The target was the type I-E CRISPR-associated protein Cse2/CasB from Desulfovibrio.

Target sequence: MENKELTRSQRFVAAVLARCREDKGFAARLRRADNPDTEHYAYGLLVAFGIALERDGERRAHALIGASLSRGKREQDGTLGLGEALRRCVESEEQGEARLRRMLACRSQEEACRMLRPLLALIASRDMPLCHARLLDDLLAFHFDDARRRICLRWAQEFYGKPVPAEPVPGGEEGACDI

Starting minibinder: MELTIEELQERFKKEAKKYSEIGKKIMASGSPNVIKQLIKLWKKMDDYNEKYFEKLAELEKKE

Predicted structure:
């Protein structure tokens, strides 16, 4: 990414982070916006960003991401894709695979947002540097079949395709035994 | 003039539409101050939103 121009999703994330930093009472209210019963706590945010409240997919995705950002302790968005963030939250692939499989099985944006809620809470509790802007873009595109398949493939590749930093090669069996 | 629930909801819709159009213009401007401008707009809408939901809850209790 050589171009420094902020995307719409990046501007959304930056604004949420900036406001949560200056107003902790607001951050506490926004944390609840990922539930249908308290989604109205995000309405001012959504309207200010030109989001029509009747557009369920846009409303849901922005409220979910906003709530997640308000839980975190970071001042800037992170760089990790969802799959890598999940992998780093667990001690082994087995511990994270069930959560990953639930995400990969989602066929609608509504289902994806519902399954993401506890996962984002876990990621925030571990202070993982998730890229929320990318996830928001993914959720906004999730209803397109081709995009959904590419997104889910990327999440799987992020989870499996980059090794967790290699602790298991301390010079034991692998290094010493390969004659 | 005393507000009914319907009049209160209509005011909210008008204000939300106004803020949404302003927000779209800010986003399209390309200004380096976009984030600050959006936060300022957002705070104004939150003030209105809080008052709206407080008043709505009061009127719904009476009905």

All structures here were modeled, and every effect on binding is a prediction rather than a measurement.

## Round 1: K17R

K17, on binder helix 1, had no lasting contact with the target. The predicted binding verdict on K17R was no real change. Arginine kept the positive charge and found no stable partner either, so the starting design remained the reference, the design to beat.

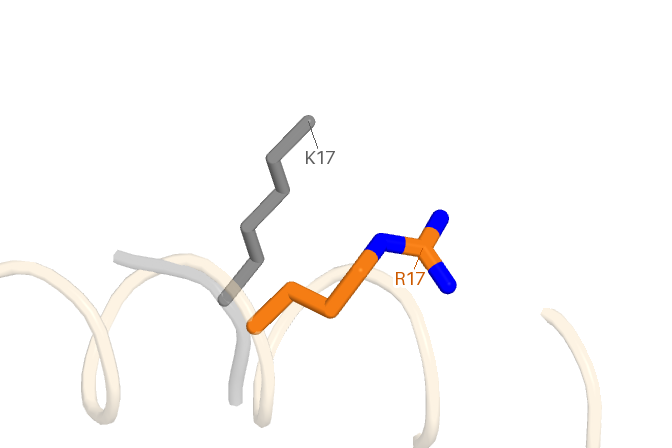
Binder swap K17R, with the old side chain gray and the new one orange; target residues, blue in close-ups, are too distant to appear here. Dashes in these pictures mark polar contacts in a single prediction; the text counts only contacts that most of the models share.

## Round 2: S20T and N49V

Binder S20 on helix 1 rested against target loop residue G50, while binder N49 on helix 2 grazed target H40, Y43 and G44. Against the reference, S20T with N49V was logged as better in predicted binding.

The contacts were unchanged and did not explain the gain. Both swaps added nonpolar character, which may have suited these sites, but neither was tested alone. Both were carried forward.

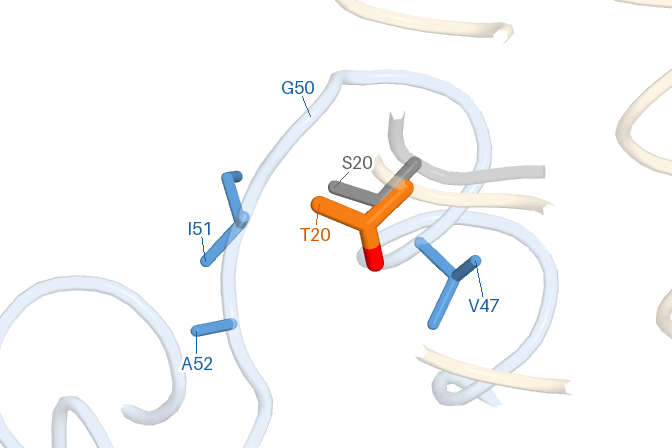
Binder swap S20T beside target V47, G50, I51 and A52.

## Round 3: F12L and I35L

Binder F12 on helix 1 touched target L53, and binder I35 on helix 2 touched target R11 and A15. For F12L with I35L, predicted binding held steady.

Binder L12 lost hold of target L53, binder L35 traded target A15 for A14, and binder V34 left target R11. The lost contacts were apparently dispensable or compensated. Neither swap was kept.

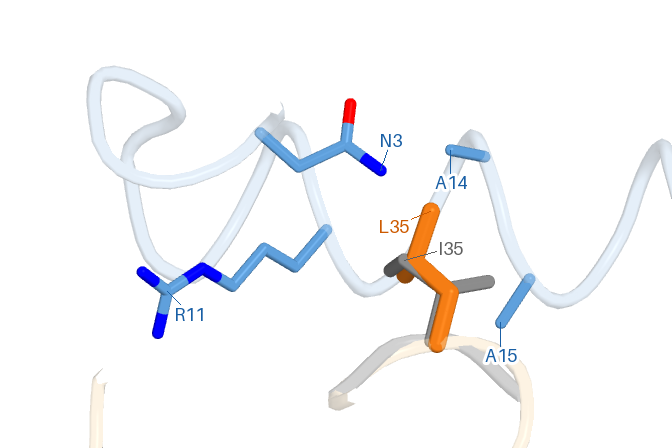
Binder swap I35L near target N3, R11, A14 and A15.

## Round 4: L38I and W42D

On binder helix 2, L38 leaned on target F49, and the bulky W42 covered target A15, V16, R19, F26, G44, L45 and A48. Between L38I with W42D and the reference, the predicted advantage went to the variant.

Binder I38 reached target A48 as well as F49. Binder D42 still touched target G44 and L45, and added a salt bridge to target R19 and a hydrogen bond to the L45 backbone. These polar bonds plausibly offset the lost ring, though I38 may also have contributed. Binder V49 gained target H40, while some packing on target R11 and Y43 disappeared. The pair entered the reference.

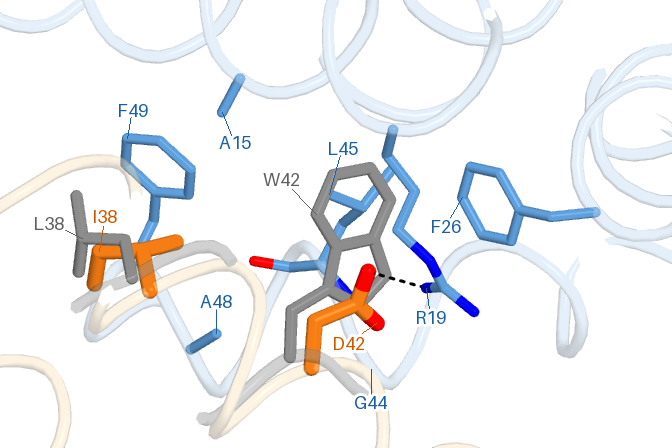
Binder swaps W42D and L38I among target A15, R19, F26, G44, L45, A48 and F49.

## Round 5: T20V and F53L

Binder T20 sat against target G50, and binder F53, late in helix 2, against target H40. With T20V and F53L, the binder was predicted to hold the target less tightly.

Binder V20 added target V47, and packing on target R11 returned. Binder L53 kept target H40, but binder V49 lost it. Poorer packing around that histidine was a possible cause, although this round could not separate the swaps. Both were dropped.

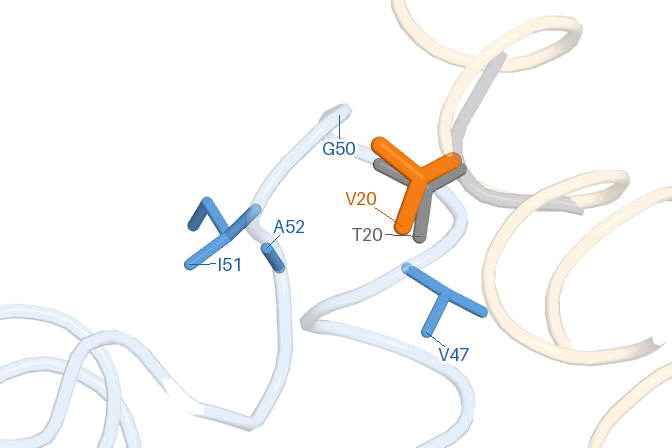
Binder swap T20V beside target V47, G50, I51 and A52.

## Round 6: D42H and K43E

Binder D42 bonded with target R19 and the L45 backbone; its helix neighbor K43 lay against R19 despite their shared positive charge. Swapping in D42H and K43E left a far weaker predicted binder.

Binder H42 hydrogen-bonded to target R19 and reached target F26, but lost the salt bridge and backbone bond. Binder E43 put negative charge near target E22. Either change could have hurt, and a new salt bridge from binder D46 to target R29 did not compensate. The reference stood.

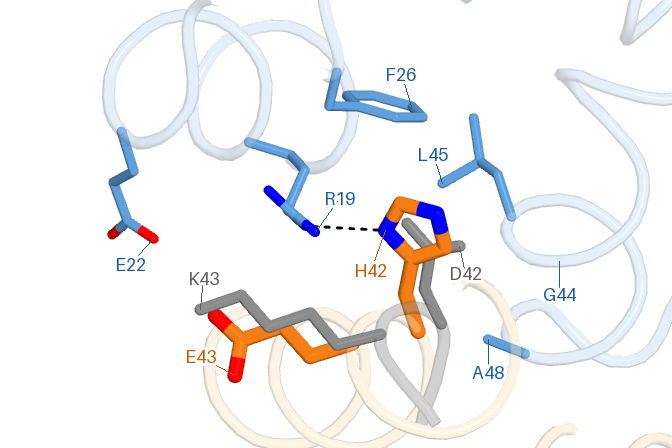
Binder swaps D42H and K43E among target R19, E22, F26, G44, L45 and A48.

## Round 7: F53L

Binder F53, which touched target H40, was now changed alone. The verdict on F53L was that predicted binding worsened.

Leucine still met the histidine, but binder V49 again lost it. The larger, flat ring probably fitted this site better, and its removal could account for round 5. F53 stayed.

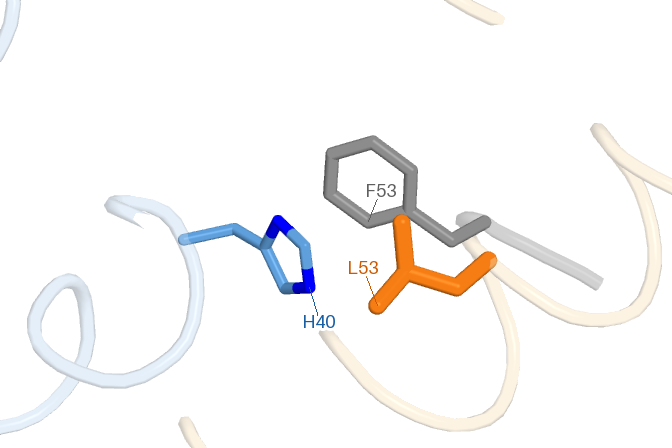
Binder swap F53L next to target H40.

## Round 8: T20H and I35Q

Binder T20 contacted target G50, and binder I35 contacted target A15. The entry for T20H with I35Q read far worse than the reference in predicted binding.

The binder could not be placed reliably, leaving no contacts to interpret. Histidine may have crowded the target loop, or polar glutamine may have suited the alanine poorly. Neither was retained.

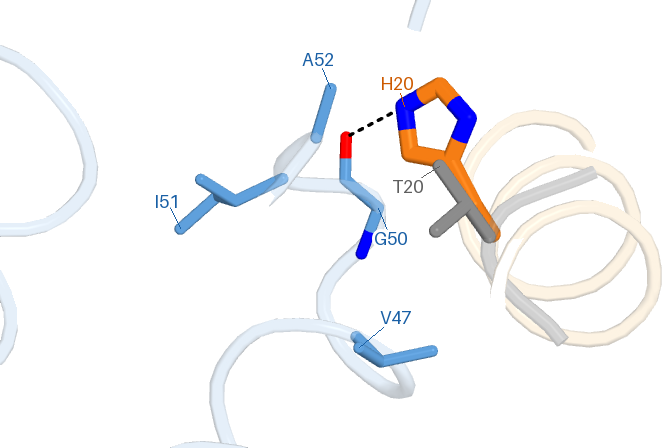
Binder swap T20H with target V47, G50, I51 and A52.

## Round 9: G23M

Binder G23 on helix 1 only brushed target V47, A48 and G50. For G23M, predicted binding was far lower.

No trustworthy bound arrangement emerged. Having no side chain, glycine probably let the helix approach the target closely, leaving no room for methionine. G23 was kept.

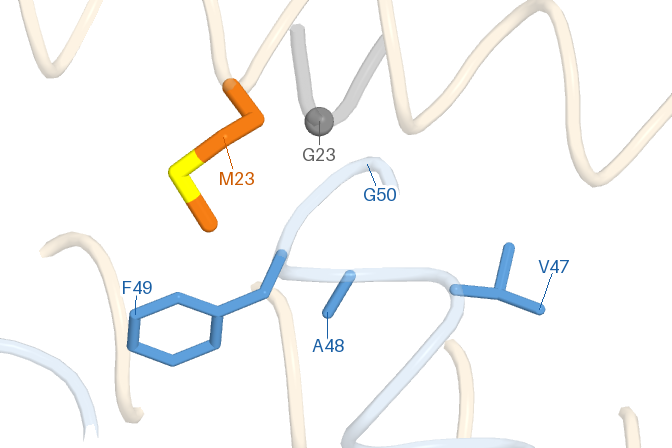
Binder swap G23M with target V47, A48, F49 and G50.

## Round 10: T20V

Binder T20, resting on target G50, was swapped by itself. T20V versus the reference was a tie in predicted binding.

Valine touched target V47 and I51 as well as G50, to no evident benefit. It resembles threonine in shape, so the hydroxyl seemed unnecessary, and F53L looked still more likely to explain round 5. The reference kept T20.

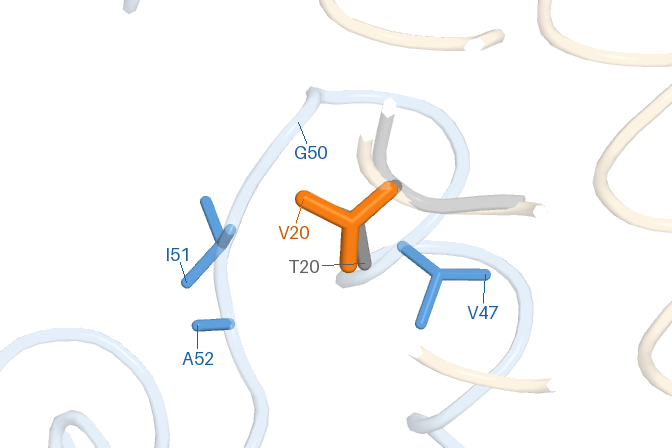
Binder swap T20V near target V47, G50, I51 and A52.

## Round 11: L41S and F53S

Binder L41 on helix 2 lay against target A48, and binder F53 against target H40. With L41S and F53S, the modeled binder appeared to bind less tightly.

Binder S41 still reached target A48, but binder S53 hardly met target H40. Losing the ring fitted round 7 as an explanation; the share due to L41S was unresolved. Both were discarded.

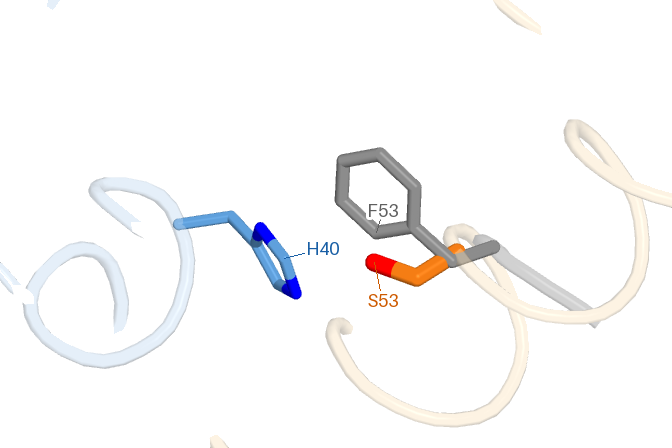
Binder swap F53S next to target H40.

## Round 12: T20F and L41Y

Binder T20 and L41 faced small target residues, G50 and A48 respectively. Swapping in T20F and L41Y gave a binder expected to be far weaker.

Its position on the target was uncertain. Aromatic rings may have been too bulky at one or both sites. The reference was unchanged.

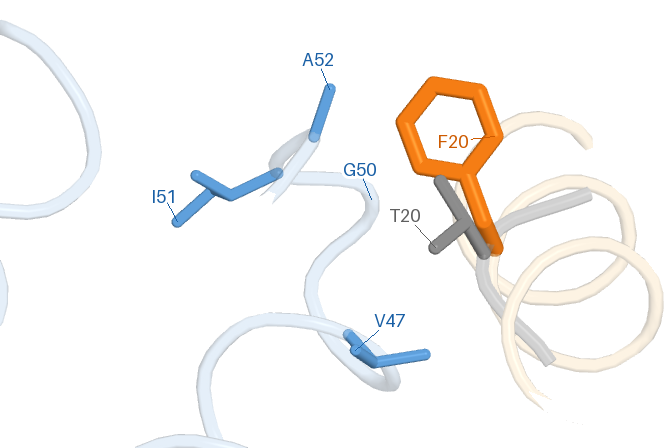
Binder swap T20F with target V47, G50, I51 and A52.

## Round 13: G23Y and K43Y

Binder G23 skimmed target V47, A48 and G50, while binder K43 lay along target R19. The verdict on G23Y with K43Y was that predicted binding worsened greatly.

The complex could not be modeled with confidence. Given round 9, crowding at binder position 23 seemed a sufficient cause, leaving the effect of K43Y unknown. Neither went forward.

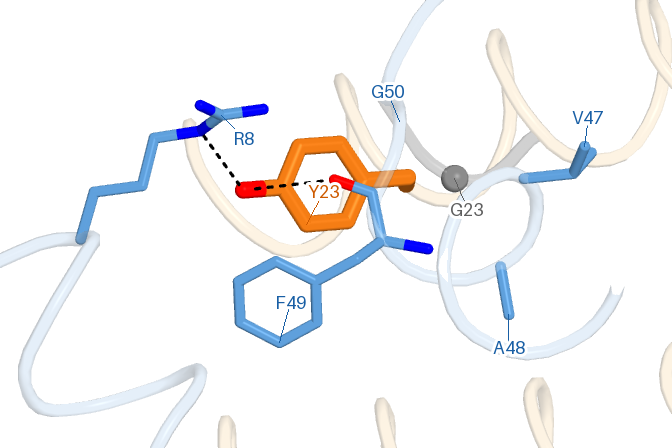
Binder swap G23Y with target R8, V47, A48, F49 and G50.

## Round 14: M27L

Binder M27 on helix 1 pressed against target F49. M27L was logged as better than the reference in predicted binding.

Leucine kept that contact and made a backbone hydrogen bond with target R11. Binder I35, I39 and F53 picked up target R11, A18 and Y43 respectively, while binder V49 lost target H40. The branched, less flexible leucine may have seated both helices more favorably. M27L joined the reference.

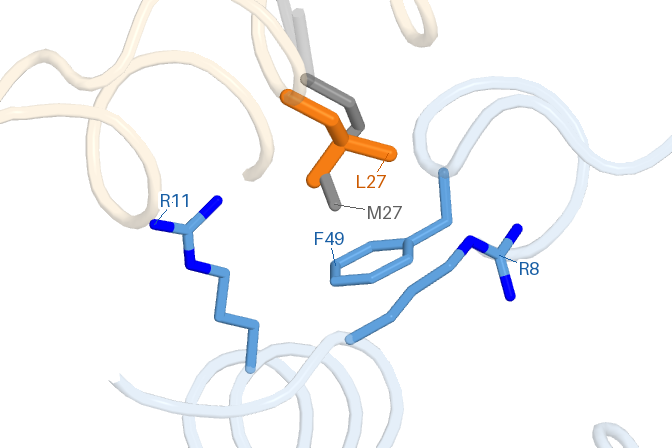
Binder swap M27L near target R8, R11 and F49.

## Round 15: F12Y and L41G

Binder F12 touched target L53, and binder L41 touched target A48. For F12Y with L41G, computed binding was far lower.

No dependable placement was found. Glycine removed a nonpolar side chain and may have destabilized helix 2, although the added tyrosine hydroxyl could not be ruled out. Both were dropped.

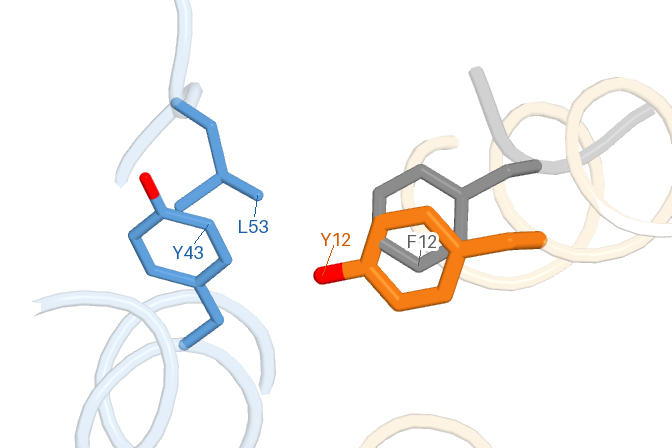
Binder swap F12Y with target Y43 and L53.

## Round 16: T20L and L41F

Binder T20 and L41 still met target G50 and A48. Between T20L with L41F and the reference, the predicted advantage went to the reference by a wide margin.

Binder L20 spread over target G50, I51 and A52, and binder F41 kept target A48. Among other shifts, binder Y19 lost target V47, and binder I39 moved from target A18 to A15. The added bulk may have displaced the helices even while creating contacts. Neither swap was kept.

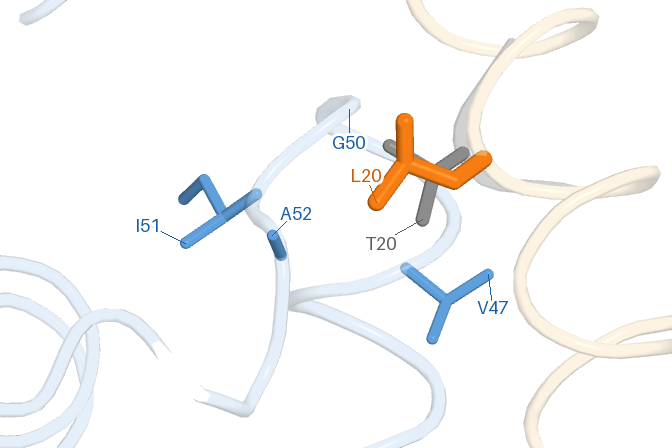
Binder swap T20L beside target V47, G50, I51 and A52.

## What the predictions favored

The best design carried S20T, M27L, L38I, W42D and N49V. It was predicted to bind far better than the start, with a confidently modeled interface.

Final sequence: MELTIEELQERFKKEAKKYTEIGKKILASGSPNVIKQIIKLDKKMDDYVEKYFEKLAELEKKE

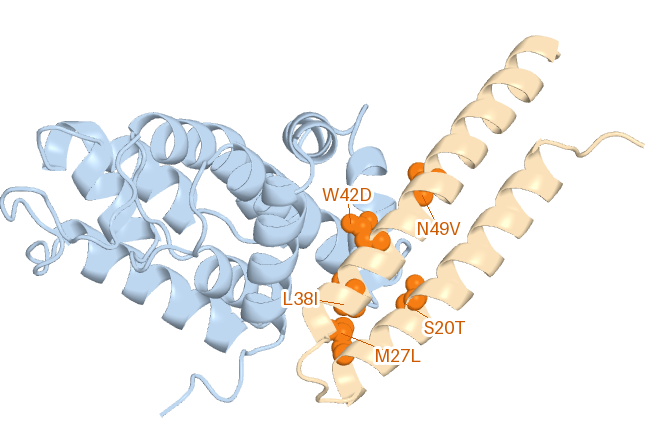
The final complex, with the target pale blue, the binder pale orange and side chains that differ from the start as orange spheres.

The predictions favored close, largely nonpolar packing around target V47 through G50, supplied by binder Y19, T20, K24, L27, I38, L41 and M45. On the binder, position 20 suited compact threonine or valine, position 23 glycine, and position 27 leucine over methionine. Beside this patch, binder D42 and D46 offered negative charge to target R19, and binder K43 paired with target E22, although none was changed alone. Binder position 53 favored phenylalanine, which lay against target H40 and Y43.

The predictions argued against bulk at binder position 23 and against losing the ring at 53. On the evidence of paired swaps only, they also disfavored large residues at binder position 20, replacing L41, and giving up the acid at 42 while reversing the charge at 43.